The target is a DNA-binding MarR family transcriptional regulator from Chelatococcaceae.

Target sequence: MSTDGVTDGVADGDEPKLNLQSYLPYRMAVLSEVVAQGLARQHLNRFHIAIPEWRVLATLGAFSPLTAKAIGQHSRMHKTKVSRAVTALEARSLLRSEVSPHDRREINLWLSEEGQELYRQIVPLAHAYQAEIVAGIDPQDLETMTRTMEIIFQRADA

Starting minibinder sequence: SSFFEGLEKAFLDNLDKPDFDFDDFEVDAIKAFKREFGKDEEKLKRLFALLDEFEEIYEEYKASQ

Modelled complex:
């Protein structure tokens, strides 16, 4: 970018900027949002389940019981998002809780019977959604993507 | 109600203190809400809307510092 103009060649070249289209952390954040919103539109909204609430349900479906802190650790959710999601789910009787026998200041959480029923209904829809968004992609490309994502995950988590 | 008015007063009285942590305030407000109202979904929607408003005010306050 060289011009005979006195000011043109200096101003833009002097300030570093991110090219967001090629900046991987930004691309991954946007992709995650787009994929999550697609699941919500197609399936979660009719159950009146927001994305953070689904993340809590899914985490407890895999790892119950957990405290709210442990949910945040497993799901990598900020504590305010966890607190709101847990409270919204509790208000719908989708979770049950007991004071922890190991620390009376901590509350253990499970899916309630109603929460387990809801989880059982959503899981096959989540699987169908995954199948839809990867349809037609070469299985080798999906395997490479998964392996590469794991490498990046380990480097970022270190 | 006096709960929501009290919560607003607590926020406004404390947002300018050097050790104020909005994330802790929000988590604590939700705990207090559960003690007062239990599983009241309509009032919970009011709480979340109010906490969103408080967060906007707090971010503007921090930006002005």
């Amino acid at each position: 970018m060289s011009t005979d103009g006195v000011t043109d060649g200096v101003a833009d070249g002097d300030e570093p900027k991110l090219n967001l289209q090629s900046y991987l952390p930004y691309r991954m954040a946007v992709l995650s949002e787009v994929v999550a919103q697609g699941l919500a539109r197609q399936h979660l909204n009719r159950f009146h389940i927001a994305i953070p609430e689904w993340r809590v349900l899914a985490t407890l479906g895999a790892f119950s019981p957990l405290t709210a802190k442990a949910i945040g650790q497993h799901s990598r959710m900020h504590k305010t998002k966890v607190s709101r999601a847990v409270t919204a789910l509790e208000a719908r009787s989708l979770l049950r809780s007991e004071v922890s026998p190991h620390d009376r200041r901590e509350i253990n959480l499970w899916l309630s019977e109603e929460g387990q029923e809801l989880y059982r209904q959503i899981v096959p829809l989540a699987h169908a959604y995954q199948a839809e968004i990867v349809a037609g992609i070469d299985p080798q490309d999906l395997e490479t993507m998964t392996r590469t994502m794991e490498i990046i995950f380990q480097r970022a988590d270190a | 109600s006096s709960f929501f008015e009290g919560l607003e007063k607590a926020f406004l009285d404390n947002l300018d203190k050097p050790d104020f942590d909005f994330d802790d305030f929000e988590v604590d407000a939700i705990k207090a809400f559960k003690r007062e109202f239990g599983k009241d979904e309509e009032k919970l929607k009011r709480l979340f809307a109010l906490l969103d408003e408080f967060e906007e005010i707090y971010e503007e306050y921090k930006a002005s510092q």

All structures and binding effects described here are computed predictions, and none has been measured.

## Round 1: R35E

R35E reverses the charge of a residue in binder helix 2 that has no lasting contact with the target. With this edit, the predicted verdict for binding is no change. E35 also stays off the target, which probably explains the tolerance. Binder K39 gains a hydrogen bond to target S93 without evident benefit, and the starting design remains the baseline.

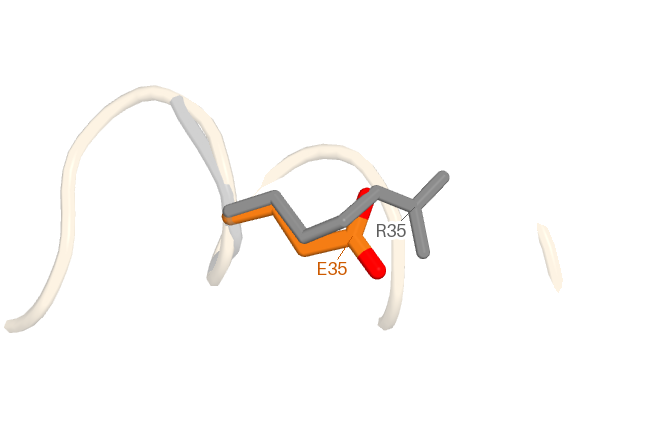
R35E, with the old side chain gray and the new one orange; target residues, blue in close-ups, are too distant to appear here. Each close-up shows one of several predicted models, with close polar atoms joined by dashes; only those that persist from model to model count as bonds in the text.

## Round 2: E26K+K34A

Both edits fall in binder helix 2. E26 lies against target T80 and forms a salt bridge with R84, while binder K34 rests on target T87 and pairs with E90. Relative to the baseline, E26K+K34A is predicted to strongly disfavor complex formation.

The variant cannot be placed reliably on the target. Removing both salt bridges and bringing a positive charge toward target R84 is a plausible cause, although the share of each edit is unknown.

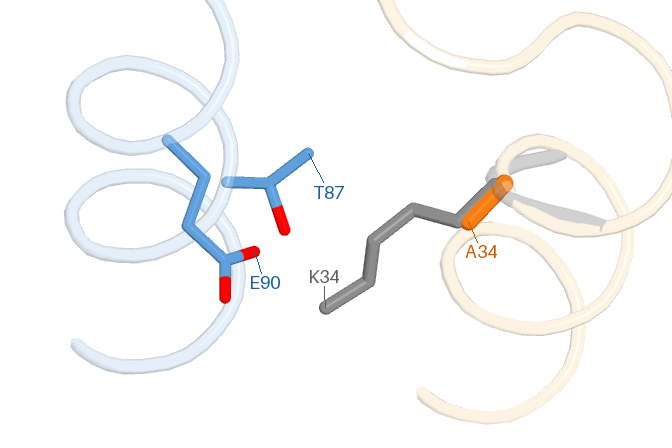
K34A beside target T87 and E90, with the variant overlaid on the baseline pose.

## Round 3: D23M+D24Q

These edits neutralize adjacent aspartates in binder helix 2. D23 hydrogen-bonds to target H78 and sits against H78 and T80, and binder D24 forms a salt bridge with target K79. In the prediction, the variant looks like a far worse binder than the baseline.

No dependable bound arrangement emerges. Methionine is a poor hydrogen-bond partner and glutamine has no charge to offer a lysine, so the pair probably removes polar anchoring at this end of the helix.

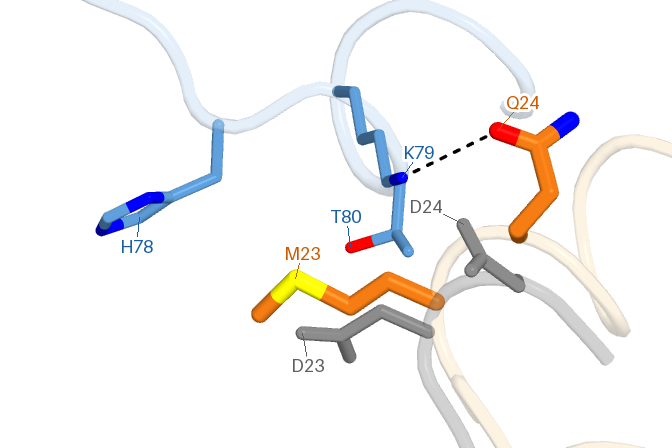
D23M+D24Q with target H78, K79 and T80.

## Round 4: E26Q+V27T

In binder helix 2, E26Q removes the charge that pairs with target R84 beside T80. V27T puts a hydroxyl in place of a methyl group on a side chain that contacts target K79 and T80. Together the edits are expected to hurt binding.

Q26 only grazes target T80 and R84, and binder T27 keeps just a marginal contact with T80. Both edits roughly preserve size, which suggests that the missing charge, the reduced nonpolar surface or both are responsible.

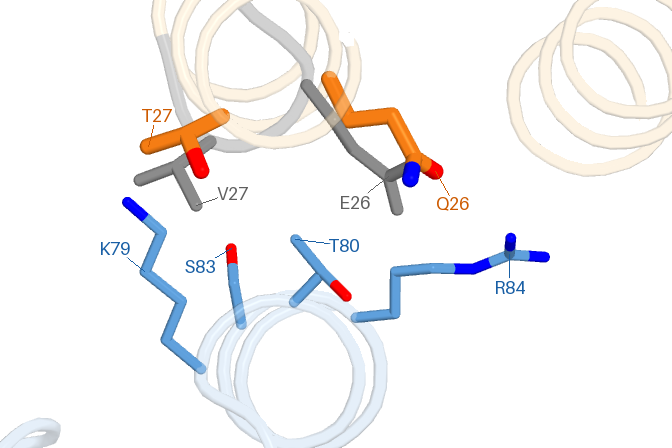
E26Q+V27T with target K79, T80, S83 and R84.

## Round 5: V27L

V27L lengthens the nonpolar side chain in binder helix 2 that rests against target K79 and T80. The variant is predicted to bind the target better, and it becomes the baseline.

L27 has the same partners as valine. Its extra carbon may fit more closely against the aliphatic stem of the lysine and the methyl group of the threonine, improving an existing contact.

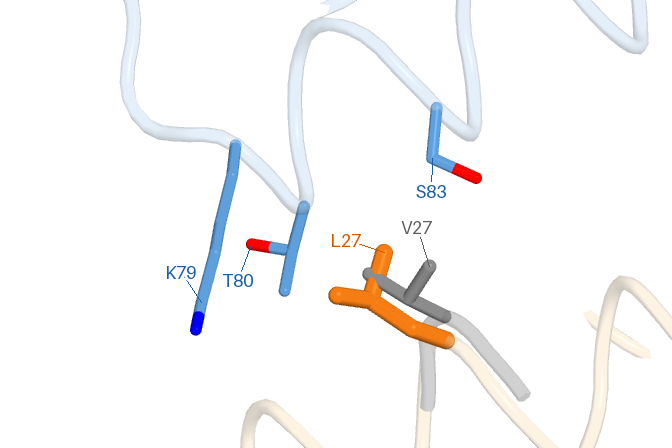
V27L with target K79, T80 and S83.

## Round 6: K31Q

K31Q removes a positive charge from binder helix 2, at a position with no persistent target partner. As a result, predicted affinity is neither gained nor lost. Q31 does not engage the target either, so this charge appears dispensable despite lying next to binder I30 in the sequence. The edit is not kept.

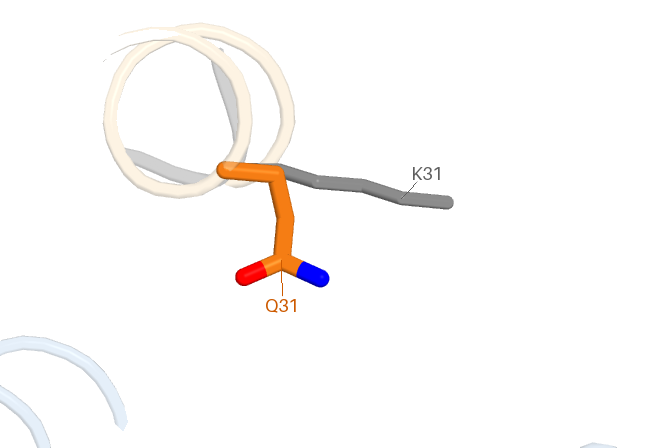
K31Q, with no target residue near enough to draw.

## Round 7: F54L

F54L exchanges an aromatic ring for a smaller aliphatic group in binder helix 3, where F54 makes no stable target contact. If it is introduced, computed binding stays about the same. L54 is likewise outside the interface and presumably remains hydrophobic enough for any role within the binder. The baseline retains F54.

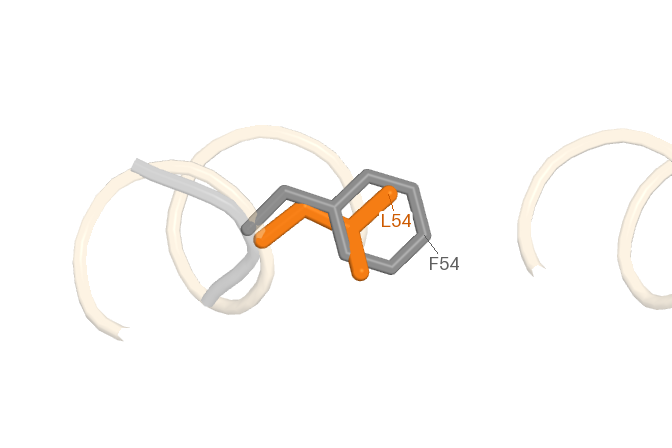
F54L, with no target residue within drawing range.

## Round 8: I30E

I30E places a carboxylate in binder helix 2 where isoleucine lies against S83, R84 and T87 of the target helix. Relative to the baseline, the edit is modelled as greatly disfavoring the complex.

E30 hydrogen-bonds to target S83 and T87 and still touches S83 and R84, but the packing against T87 is gone. The new bonds probably cannot repay the cost of stripping water from a charged group and giving up a hydrophobic contact, even with an arginine nearby.

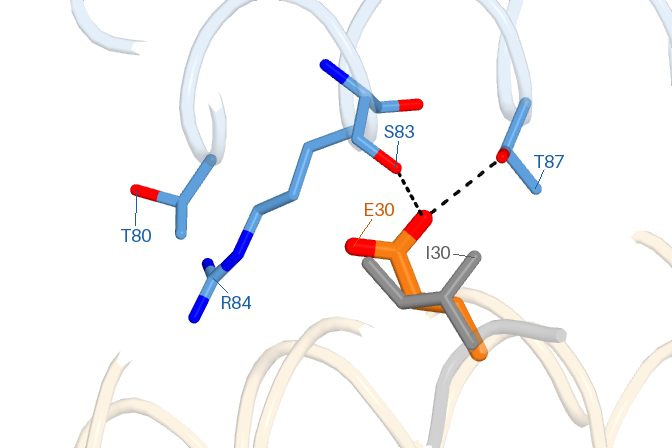
I30E with target T80, S83, R84 and T87.

## Round 9: E26K+I30L

E26K reverses the binder charge that meets target R84 beside T80. I30L shifts the branch point of the side chain lying on target S83, R84 and T87. The variant looks like a much worse binder than the baseline in the prediction.

Its position on the target is uncertain. Both variants containing E26K behave this way, consistent with repulsion from target R84. Neither isolates that edit, however, so whether leucine suits position 30 remains open.

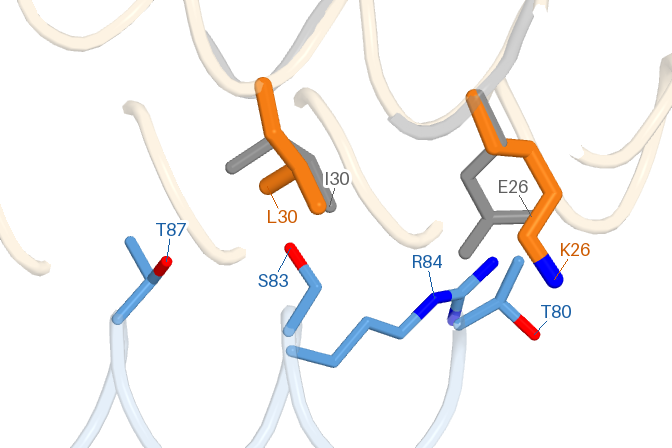
E26K+I30L overlaid on the baseline pose, with target T80, S83, R84 and T87.

## Round 10: L15I+R46K

These conservative edits affect a binder loop and helix 3, respectively, and neither original residue holds a target contact. The pair seems not to matter for predicted binding and is not carried forward.

Both replacements stay clear of the target. Binder L44 loses its contact with target A88, which suggests that this particular contact contributes little.

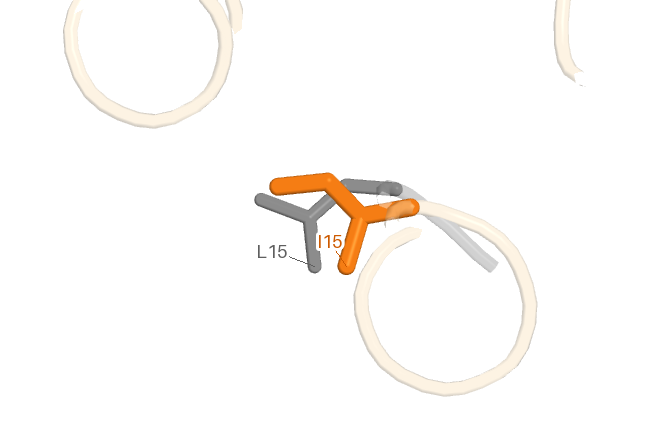
L15I, with no target residue close enough to show.

## Round 11: E41D+F48Y

In binder helix 3, E41D shortens the acidic side chain touching target A91, and F48Y adds a hydroxyl to the ring lying against target R84. The variant is predicted to bind the target worse.

D41 only brushes target A91 and R92. Binder Y48 stays against target R84 and adds a hydrogen bond to its backbone. The hydroxyl may be costly to bury, or the shorter acid may be poorly placed, but the two effects cannot be separated.

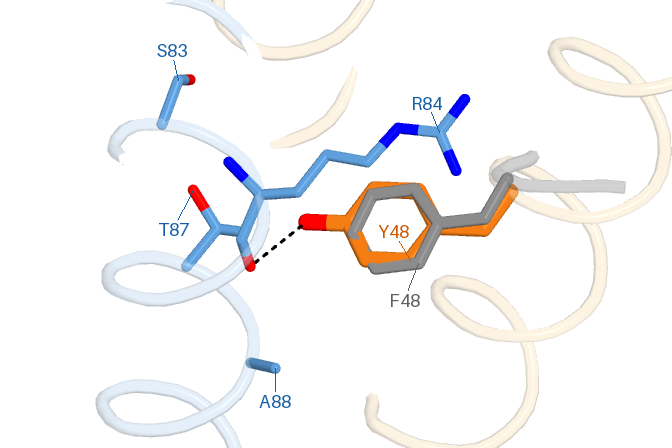
F48Y with target S83, R84, T87 and A88.

## Round 12: L51V

L51V shortens a residue in binder helix 3 that is only just in reach of target R84. As a result of the edit, modelled affinity neither rises nor falls appreciably. V51 keeps the same glancing contact, so leucine's extra length appears to add little. The baseline keeps L51.

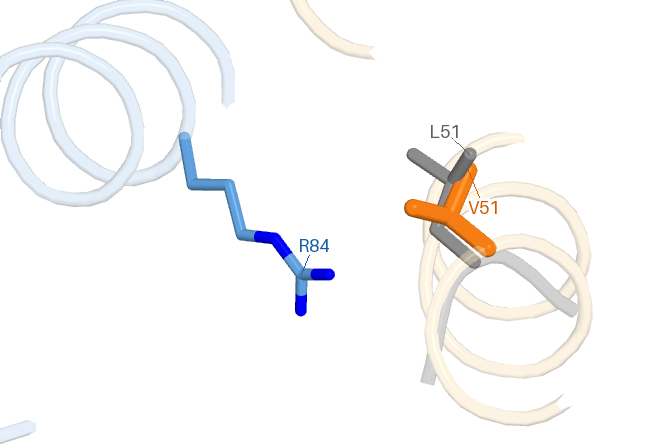
L51V with target R84.

## Round 13: F37N+E41Q

F37N puts a small polar residue in binder helix 2, where phenylalanine has no sustained target contact. E41Q neutralizes the helix 3 glutamate that rests on target A91. When both are introduced, the predicted verdict is improvement, and they join V27L in the baseline.

N37 has no regular target partner, and Q41 merely skims target A91 and R92, so the contacts do not explain the gain. Removing a negative charge in the neighborhood of target E90 might help, as might an adjustment within the binder, but neither edit can be credited alone.

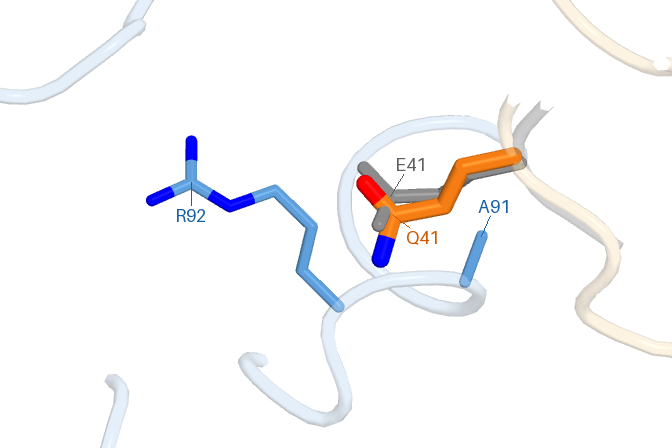
E41Q with target A91 and R92.

## Round 14: L51Y

L51Y introduces a large aromatic side chain where leucine in binder helix 3 lightly touches target R84. Compared with the baseline, it is computed to disfavor complex formation sharply.

Y51 makes no more than a faint contact with target R84, while binder I30 loses its contact with that arginine. Since the smaller valine is tolerated here, the bulky ring may disturb the way the binder helices sit around R84.

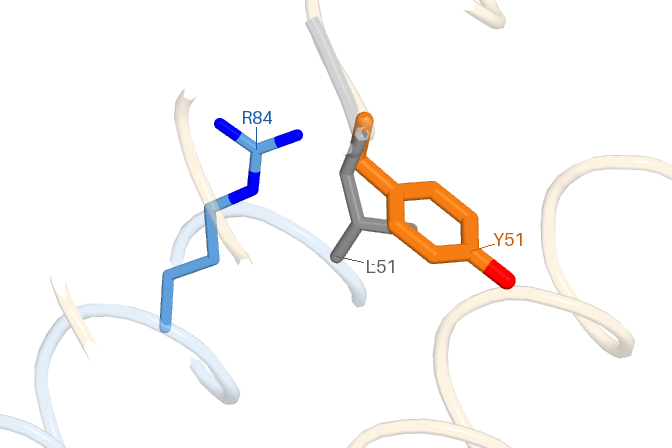
L51Y with target R84.

## Round 15: L27Y+K39Q

L27Y enlarges the binder helix 2 residue on target K79 and T80. K39Q neutralizes a binder loop residue that contacts target A91. As modelled, the variant looks like a far poorer binder than the baseline.

Y27 keeps leucine's partners and also reaches target S83, and Q39 stays on target A91. Hydrogen bonds involving backbone atoms appear from binder D23, Q41 and F48 to target T80, A91 and R84, respectively. However, binder D23 no longer nestles against target T80, nor binder I30 against S83. Tyrosine may crowd its neighbors out of position, although K39Q could also contribute.

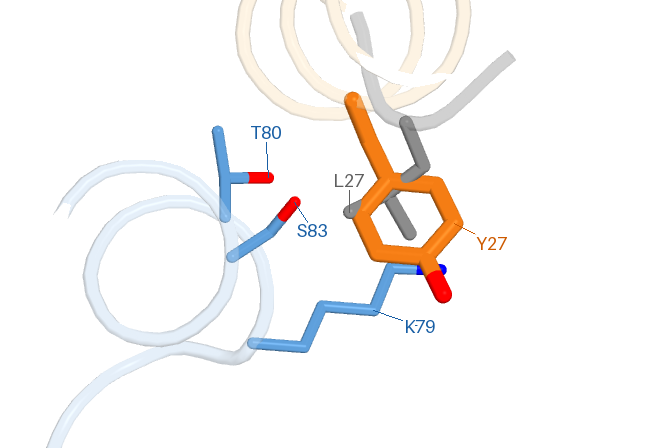
L27Y with target K79, T80 and S83.

## Round 16: D24W+L51D

D24W replaces the binder helix 2 aspartate paired with target K79, and L51D adds an acid in helix 3 where leucine grazes target R84. The combination is expected to hurt binding.

W24 finds no stable partner. Binder D51 forms a salt bridge with target R84 as binder E26 loses its own, and binder E55 gains one with target K81. The new acid may compete with E26 for the arginine, and the rearranged pairs apparently fail to make up for those lost.

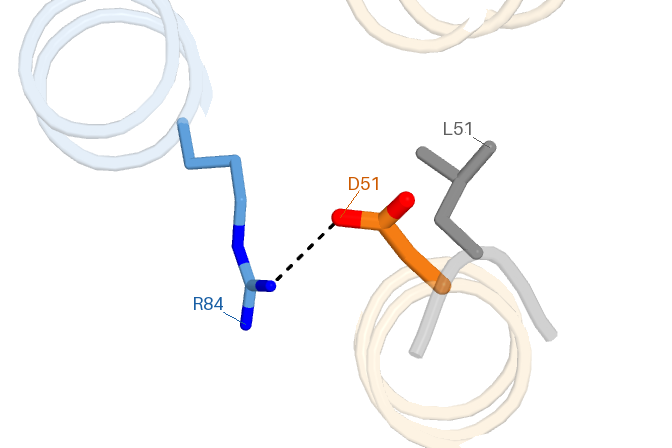
L51D with target R84.

## Round 17: F48W

F48W enlarges the ring in binder helix 3 that lies along target R84. The variant is predicted to bind less well than the baseline.

W48 contacts both R84 and T87 on the target, and binder Q41 gains a hydrogen bond to the backbone of target A91. These added contacts do not account for the decline. The site may simply fit phenylalanine better than a larger, more polar ring, which would also agree with the variant containing F48Y.

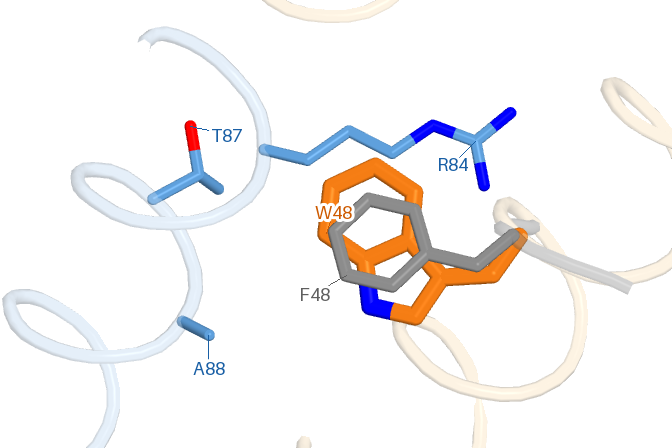
F48W with target R84, T87 and A88.

## Round 18: Q41L+F48T

In binder helix 3, Q41L makes the residue skimming target A91 and R92 nonpolar, and F48T replaces the ring on target R84 with a small polar group. As a result, much of the predicted affinity is lost.

The variant has no reliably defined binding position. Threonine is probably too short to cover the arginine as phenylalanine does, although an effect of L41 cannot be excluded.

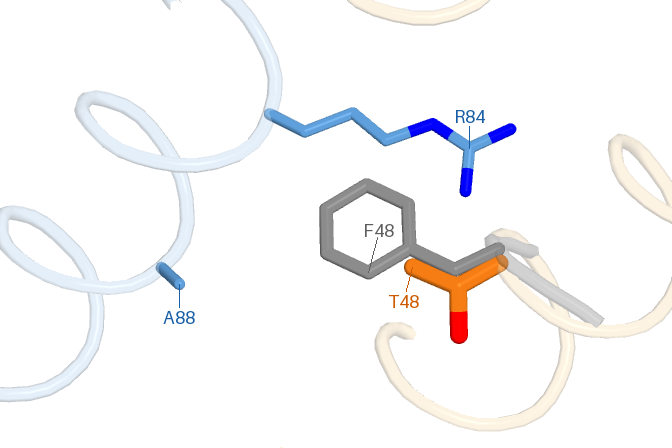
F48T superimposed on the baseline pose, with target R84 and A88.

## Final design and target preferences

The best design is the round 13 baseline, V27L+F37N+E41Q. It is predicted to bind far better than the starting design, and its interface is modelled with confidence.

Final sequence: SSFFEGLEKAFLDNLDKPDFDFDDFELDAIKAFKRENGKDQEKLKRLFALLDEFEEIYEEYKASQ

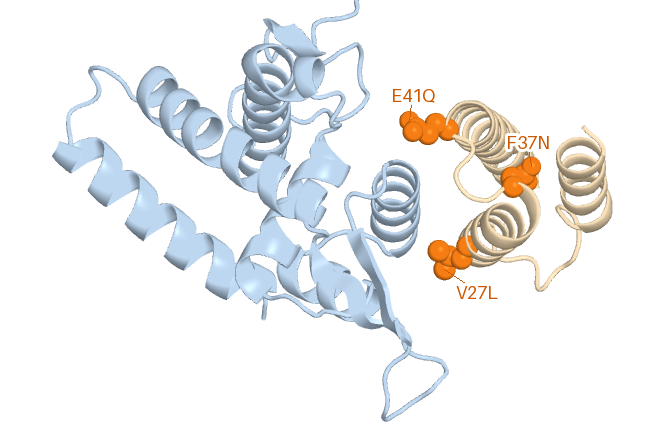
The whole final complex, with the target pale blue, the binder pale orange and the side chains changed by V27L+F37N+E41Q as orange spheres.

The predictions favor a binder that covers the target from H78 to A91 with nonpolar side chains bordered by complementary charges. In the nonpolar patch, binder L27 meets target K79 and T80, binder I30 meets S83, R84 and T87, binder L44 meets T87 and A88, and binder F48 meets R84. Single edits support leucine over valine at 27, isoleucine over glutamate at 30 and phenylalanine over tryptophan at 48.

Around this patch, the predictions favor keeping acids at binder positions 23, 24 and 26, facing target H78, K79 and R84, and lysine at 34, facing target E90. That evidence comes from paired edits. Binder D52 also pairs with target R84 but, like L44, is never varied. Binder positions 15, 31, 35, 46 and 54 tolerate the replacements tried, while N37 and Q41 are supported only as a pair.

The predictions argue against a negative charge at binder position 30, a bulky ring at 51 and, less directly, lysine at 26, threonine or tyrosine at 27 and a small polar residue at 48. Several variants gain hydrogen bonds or salt bridges yet lose predicted affinity, so preserving the nonpolar fit and the existing charge pairs, especially around target R84, appears more valuable than adding contacts.